Antibody substitutions at the surface of ZapA

The target is ZapA from Bacillaceae, a bacterial cell division protein that associates with FtsZ. The site lies toward its N-terminus and takes in two strands, the adjoining loops and part of a helix.

Target sequence: MSGQDKTRATVDIYGQPYKIVGTESTSHIRLVASIVDDKMREISKKNPYLDINKLAVLTAVNIVNEYVKLKEEYEMLEKKLHQKEE

Starting antibody Fv: VH: QVHLVQSGAEVKEPGSSVTVSCKASGGNFKMSVISWVRQAPGQGLEWMGGIILMFGTTTSAQRFQGRVTFTADESTTTVYMDLSSLRSDDTAVYYCARAELELAINRPGPAGYFFDSWGQGTLVTVSS VL: EIVMTQSPATLSLSSGERATLSCRASRSVNKDVAWYQQKPGQAPRLLIYDASTRETGFSARFAGSGSGTEFTLTISSLQSEDSAIYYCQQYDYGTPPTFGQGTKVEIK

Backbone model:
């Protein structure tokens, strides 16, 4: 996708519409939105009286935790490839 | 389709304050960013600041900091601009203007604002 | 603050002519430029956003172009109802919105 053209997509996250804008494809934006929506609904099922603000914070914490773990795995894999090349 | 209707014209003394209201109808009120833009007689457009209704956050142009306040009443879908310490060069038409809240992916926070709906304008005259 | 400079200040043309309005940003704003039309006694009306996307309700005679620092609004066959002041506005991320000083288009 060209870095010059903007893409706008309207997505539904936890029952609320949002317009997202950027240079990512609409399919990418919808994928990101669906992952957030799925996680919010998963957490909400386990915590049915959690207000929307706390639900959003907890969702962010969970997703960032997964990101940190994946980043650590990526860095370890890079080190192994670098050592192998030496 | 958001429609914006503003309160009527005001004549004010120097040093006083004015409050201009802007009632929004249609669309989703919380999905709006309401800005205020003024136009002195025969002059161009000047952004004063505004409010992101989803978050309740406000921003003021540096020139108006300390003099302008933006508030909202969700129950009446009305936004207010309060401008204090009025002086003669504050004589202008004051517009409320709406942008749709757009969230930028790859950047923190909302995208920049372009205004797809405008109120009819409110003339505020500050006597010299 | 990003300064938006419009030229010319006034454009006087005959009906049916092509009007070309210029807008320059003091630094790159990518394609984050809108154009507004303002008729006497009326509020501004959104005409173009993202430099070239025409708002619903405006004729295809209106076309916007540009990227970076140079932007153009073209009216391909000027009509009497196009007589107005046209403003460009930048909305680059993280900056306060700023408007050009306007170009007045009038019919001879």

All structures and changes in binding described here come from computation, not from laboratory measurement. Antibody residues are marked HC (heavy chain) or LC (light chain) and are numbered sequentially along each chain; unmarked residues belong to ZapA. Each variant is made from, and compared with, the best design so far, called the parent sequence.

What does HC Ala104Ser/Asn106Asp, in CDR-H3, do to the starting design?

Prediction: Computed binding goes up, and this variant becomes the parent sequence. HC Asn106 only grazes Thr23 and Glu24, whereas aspartate hydrogen bonds to both the backbone and the side chain of Thr23. A carboxylate is a good acceptor, and these bonds plausibly outweigh repulsion from nearby Glu24. HC residue 104 just brushes Val21 in either form, though its contribution is not isolated.

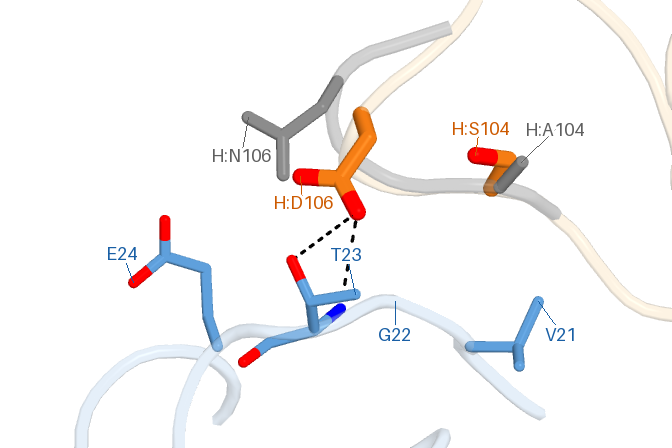
HC Ala104Ser/Asn106Asp near Val21 to Glu24, with old side chains gray, new ones orange and target residues blue. In every panel, a dashed line is a polar contact in that particular model; the description keeps to bonds found in a majority of the models.

How does HC Pro110Val/Ala111Tyr, further along CDR-H3, fare?

Prediction: The pair is predicted to stabilize the complex and is carried forward. The tyrosine ring lies against Val21, which alanine scarcely reaches, so it probably buries more of this hydrophobic side chain. HC residue 110 makes no lasting contact before or after. Elsewhere, HC Glu102 gains packing with Val21, and HC Asp106 with Gly22.

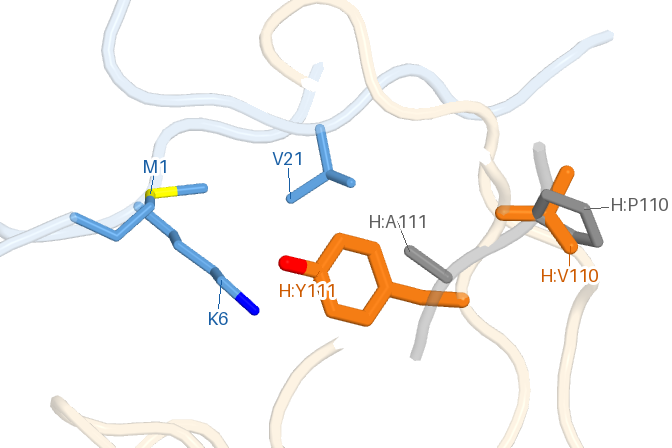
HC Pro110Val/Ala111Tyr with target Met1, Lys6 and Val21.

What follows from HC Met31Asn/Ile105His, in CDR-H1 and CDR-H3?

Prediction: The modelled interaction gets much weaker, so the parent sequence stays. HC Met31 rests on Pro17 and Tyr18, while asparagine offers a hydrogen bond to the Pro17 backbone instead. HC Ile105 sits among Ile20, Ile29 and Val32; histidine keeps the backbone bond to Val21 but loses Val32 and picks up Gly22 and Glu24. Both substitutions put polar groups on largely nonpolar surfaces, and either could be responsible.

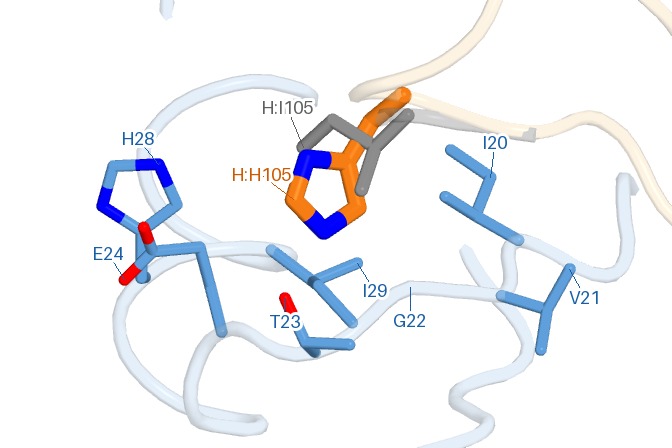
HC Ile105His among target residues including Ile20, Gly22, Glu24 and Ile29.

What happens when HC Ser104Thr/Asp106Gln is combined with LC Asp32Asn in CDR-L1?

Prediction: Computed binding goes down sharply, and the variant is dropped. Glutamine still bonds to the Thr23 backbone but loses the Thr23 side chain and Gly22. LC Asn32 reduces a salt bridge with Lys6 to a hydrogen bond, while HC residue 104 remains marginal. HC Met54 also leaves Tyr18, and HC Ile105 leaves Ile29 and Val32, suggesting a wider loosening.

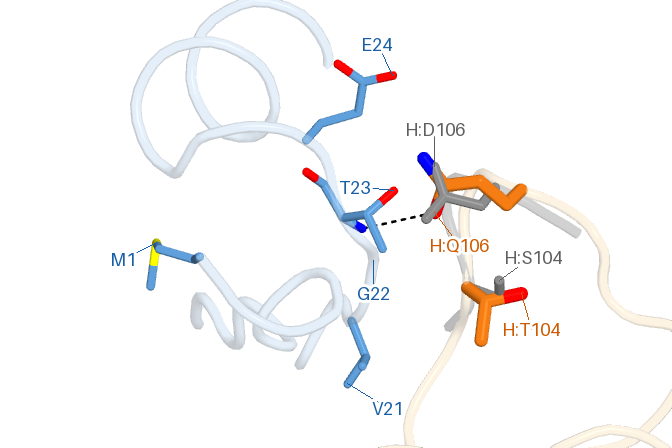
HC Ser104Thr/Asp106Gln beside target Val21, Gly22, Thr23 and Glu24.

How does HC Ser104Lys/Asp106Val behave together with LC Lys31Arg in CDR-L1?

Prediction: This set is predicted to impair binding severely and is not kept. The antibody cannot be placed reliably, so its new contacts are unknown. Valine cannot make the side-chain hydrogen bonds that HC Asp106 forms with Thr23, which is one possible cause. The added lysine near Val21, or a disturbed salt bridge between LC residue 31 and Asp5, could also contribute.

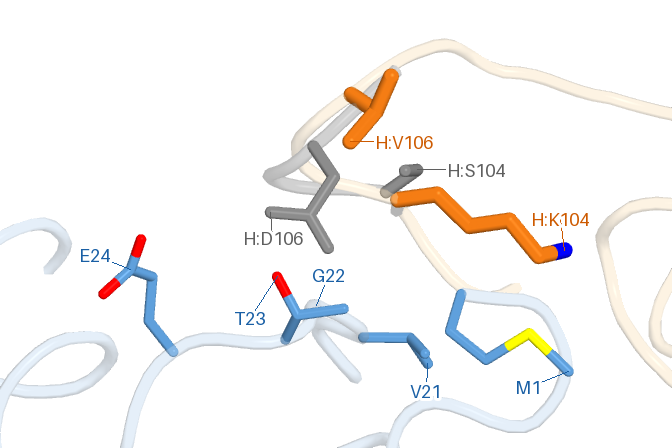
HC Ser104Lys/Asp106Val with the target segment from Val21 to Glu24.

What is the effect of HC Glu102Gly/Leu103Thr in CDR-H3?

Prediction: It is predicted to destabilize the complex greatly, leaving the parent sequence in place. There, HC Glu102 forms a salt bridge with Arg8, and HC Leu103 lies on Tyr18 while its backbone pairs with Lys19 and Val21. The variant yields no trustworthy bound structure. Losing a charge and a hydrophobic side chain together may unsettle this strand pairing.

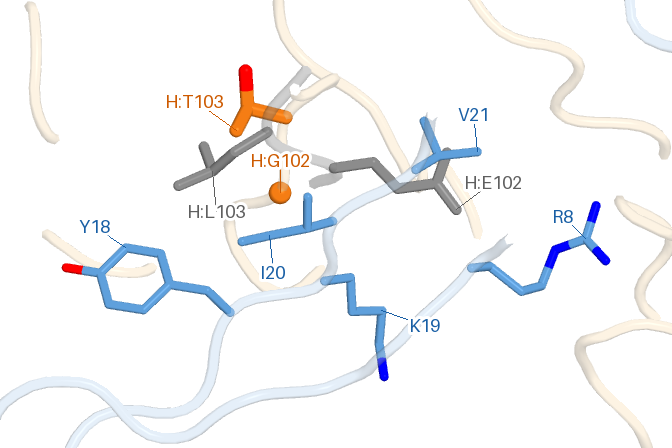
HC Glu102Gly/Leu103Thr with target Arg8 and Tyr18 to Val21.

What about HC Glu100Leu/Ile105Lys in CDR-H3 with LC Asp50Ser in CDR-L2?

Prediction: Computed binding falls steeply, and the variant is set aside. Its binding geometry is uncertain, so only the old contacts offer clues. The substitutions remove the acids that pair with Lys19 (HC Glu100) and Arg8 (LC Asp50), and introduce a charge where isoleucine meets a hydrophobic patch.

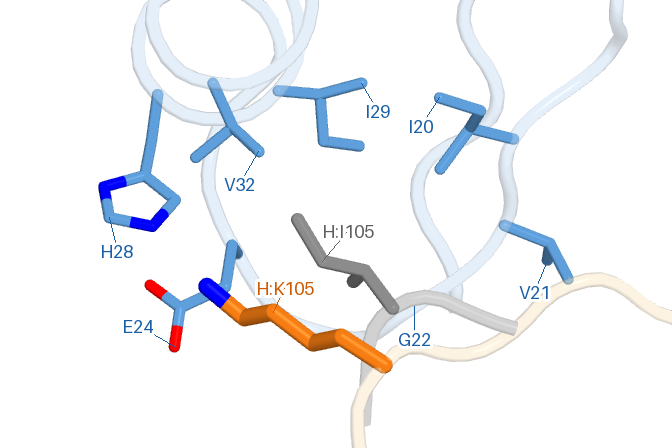
HC Ile105Lys, laid onto the pose of the parent sequence, near target Ile20, Ile29 and Val32.

How does HC Ser104Tyr/Asp106Gly compare with the parent sequence?

Prediction: The modelled interaction becomes far weaker, and neither substitution is retained. Tyrosine adds packing against Val21 and Gly22, and HC Tyr111 now reaches Lys6. However, glycine gives up the bonds to Thr23, HC Glu102 loses Val21, and HC Ile105 loses Ile29. The added packing apparently cannot make up for these losses.

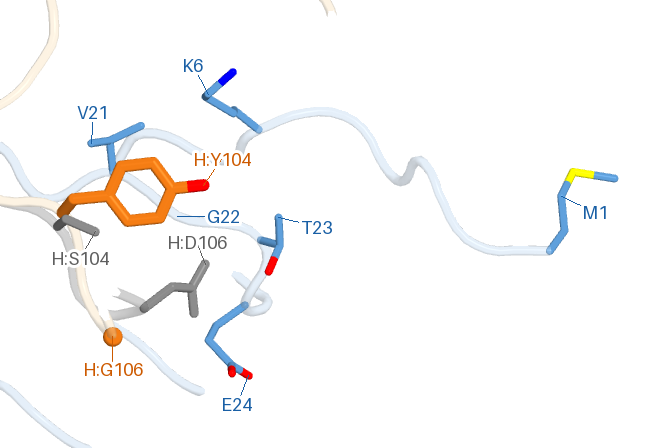
HC Ser104Tyr/Asp106Gly near target Lys6, Val21, Gly22 and Thr23.

What does HC Glu102Gly/Ser104Ala do?

Prediction: Computed binding goes down, so the parent sequence is unchanged. Glycine loses the Arg8 salt bridge and only skims Lys19 and Val21, the likeliest cause, since alanine hardly meets Val21, just like serine. The loss is smaller than with HC Glu102Gly/Leu103Thr, which suggests that HC Leu103 matters too.

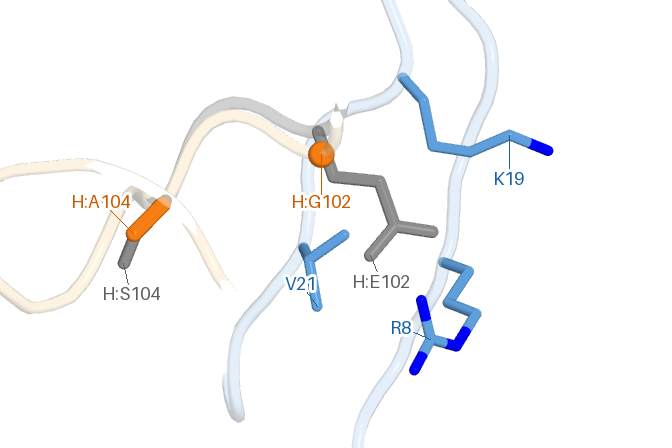
HC Glu102Gly/Ser104Ala with target Arg8, Lys19 and Val21.

What comes of HC Ile105Leu/Tyr111Phe, both in CDR-H3?

Prediction: The pair is predicted to impair binding and is discarded. Leucine keeps Ile20 but trades Ile29 and Val32 for Glu24, whereas phenylalanine still covers Val21. HC Met31 also loses Tyr18, and HC Glu102 loses Val21. Shape at HC position 105 seems to count alongside hydrophobicity, although the missing tyrosine hydroxyl may play a part.

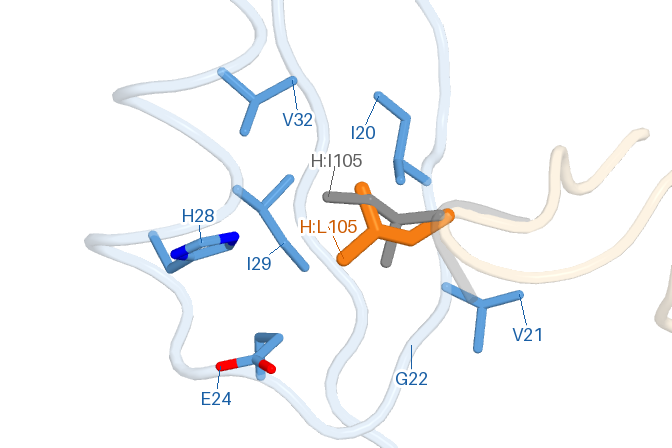
HC Ile105Leu near target Ile20, Glu24, Ile29 and Val32.

How does HC Arg107Ser/Phe114Leu in CDR-H3 fare with LC Tyr91Phe in CDR-L3?

Prediction: Computed binding is about unchanged, and the parent sequence stays. Leucine loses the packing of HC Phe114 against Arg8, while LC Asp50 gains a salt bridge with Lys6. HC residue 107 has no persistent contact in either form, and LC residue 91 only brushes Lys6. These positions appear tolerant, unless opposing effects cancel.

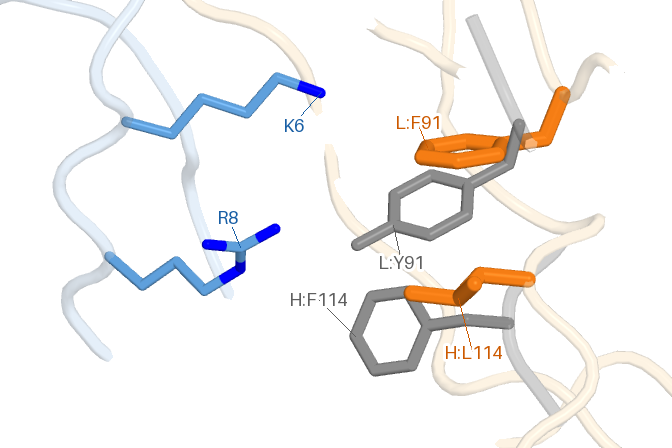
HC Phe114Leu and LC Tyr91Phe beside target Lys6 and Arg8.

What happens with HC Glu100Asp/Ile105Trp?

Prediction: The variant is predicted to destabilize the complex markedly and is not adopted. Aspartate keeps the Lys19 salt bridge but not the packing. Tryptophan retains Ile20 and Val32, loses Ile29 and spreads onto Glu24 and His28, while HC Met54 leaves Tyr18. The indole may be too bulky for the space isoleucine fills.

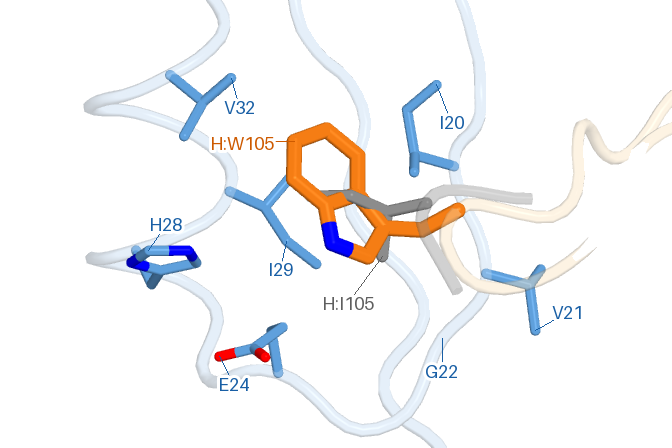
HC Ile105Trp among target Ile20, Glu24, His28, Ile29 and Val32.

And with HC Glu100Asp/Tyr111Glu?

Prediction: The modelled interaction holds roughly steady, and the parent sequence is retained. Here aspartate preserves both the packing and the salt bridge with Lys19. Glutamate at HC position 111 still lies against Val21 and adds a salt bridge with Lys6, so a ring seems unnecessary. The result also points to tryptophan as the likelier problem in the preceding variant.

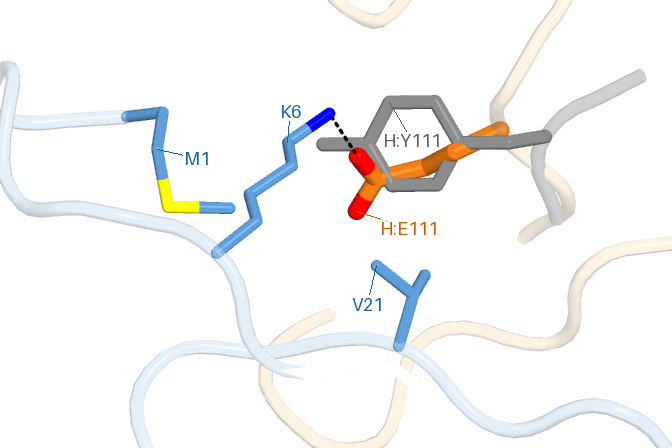
HC Tyr111Glu with target Met1, Lys6 and Val21.

What is the effect of HC Leu103Val with LC Tyr91Phe?

Prediction: The modelled interaction gets weaker, and the variant is dropped. Valine maintains the backbone bonds to Lys19 and Val21 but no longer reaches Tyr18. LC residue 91 again just grazes Lys6, which again pairs with LC Asp50. Since LC Tyr91Phe also occurs in a neutral variant, the shorter HC side chain is the probable cause.

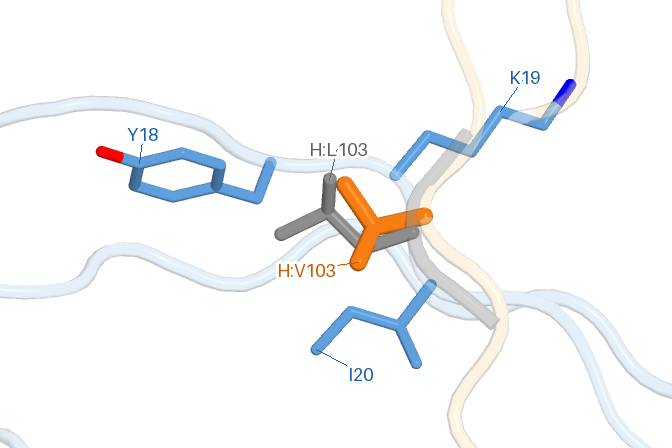
HC Leu103Val beside target Tyr18, Lys19 and Ile20.

How does HC Asn28Thr/Lys30Arg/Phe114Met, spanning CDR-H1 and CDR-H3, fare?

Prediction: It is predicted to improve binding and becomes the parent sequence. HC Lys30 has no stable partner on the target, whereas arginine, with its longer reach and multiple donors, hydrogen bonds to Gln16. Methionine only skims Arg8, where phenylalanine packs, and HC residue 28 makes no lasting contact either way. The new bond is a plausible explanation, but the substitutions are not tested separately.

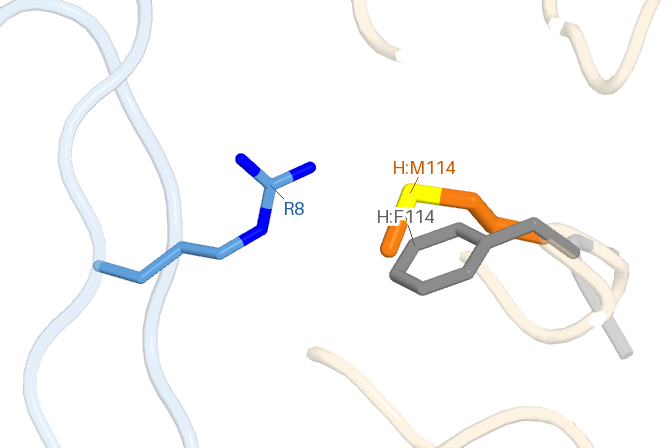
HC Phe114Met beside target Arg8.

The best design overall carries HC Asn28Thr/Lys30Arg/Ala104Ser/Asn106Asp/Pro110Val/Ala111Tyr/Phe114Met with an unchanged LC. Its interface is modelled with confidence, and its computed binding is far stronger than that of the starting design.

Final sequence: VH: QVHLVQSGAEVKEPGSSVTVSCKASGGTFRMSVISWVRQAPGQGLEWMGGIILMFGTTTSAQRFQGRVTFTADESTTTVYMDLSSLRSDDTAVYYCARAELELSIDRPGVYGYMFDSWGQGTLVTVSS VL: EIVMTQSPATLSLSSGERATLSCRASRSVNKDVAWYQQKPGQAPRLLIYDASTRETGFSARFAGSGSGTEFTLTISSLQSEDSAIYYCQQYDYGTPPTFGQGTKVEIK

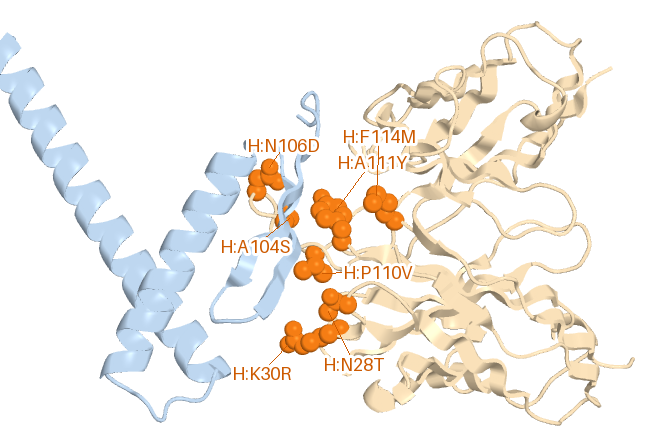
The whole final complex, with ZapA pale blue, the antibody pale orange and side chains that differ from the start as orange spheres.

The predictions favor a CDR-H3 whose backbone pairs with the target strand at Lys19 and Val21, supported by well-fitted hydrophobic side chains. HC Leu103 joins HC Met31 and HC Met54 on Tyr18, and HC Ile105 fits against Ile20, Ile29 and Val32. Around this core, they favor a short acceptor, HC Asp106, for Thr23, a side chain at HC position 111 long enough to cover Val21, and possibly HC Arg30 as a donor to Gln16. Complementary charges complete the interface: HC Glu100, HC Glu102, LC Asp32 and LC Asp50 meet the basic group of Lys6, Arg8 and Lys19, while LC Lys31 meets Asp5.

Because the substitutions come in combinations, single-position lessons remain inferences. With that caution, the predictions argue against shortening HC Leu103, replacing HC Asp106, removing the salt-bridging acids, or exchanging HC Ile105 for a polar, bulkier or differently branched side chain.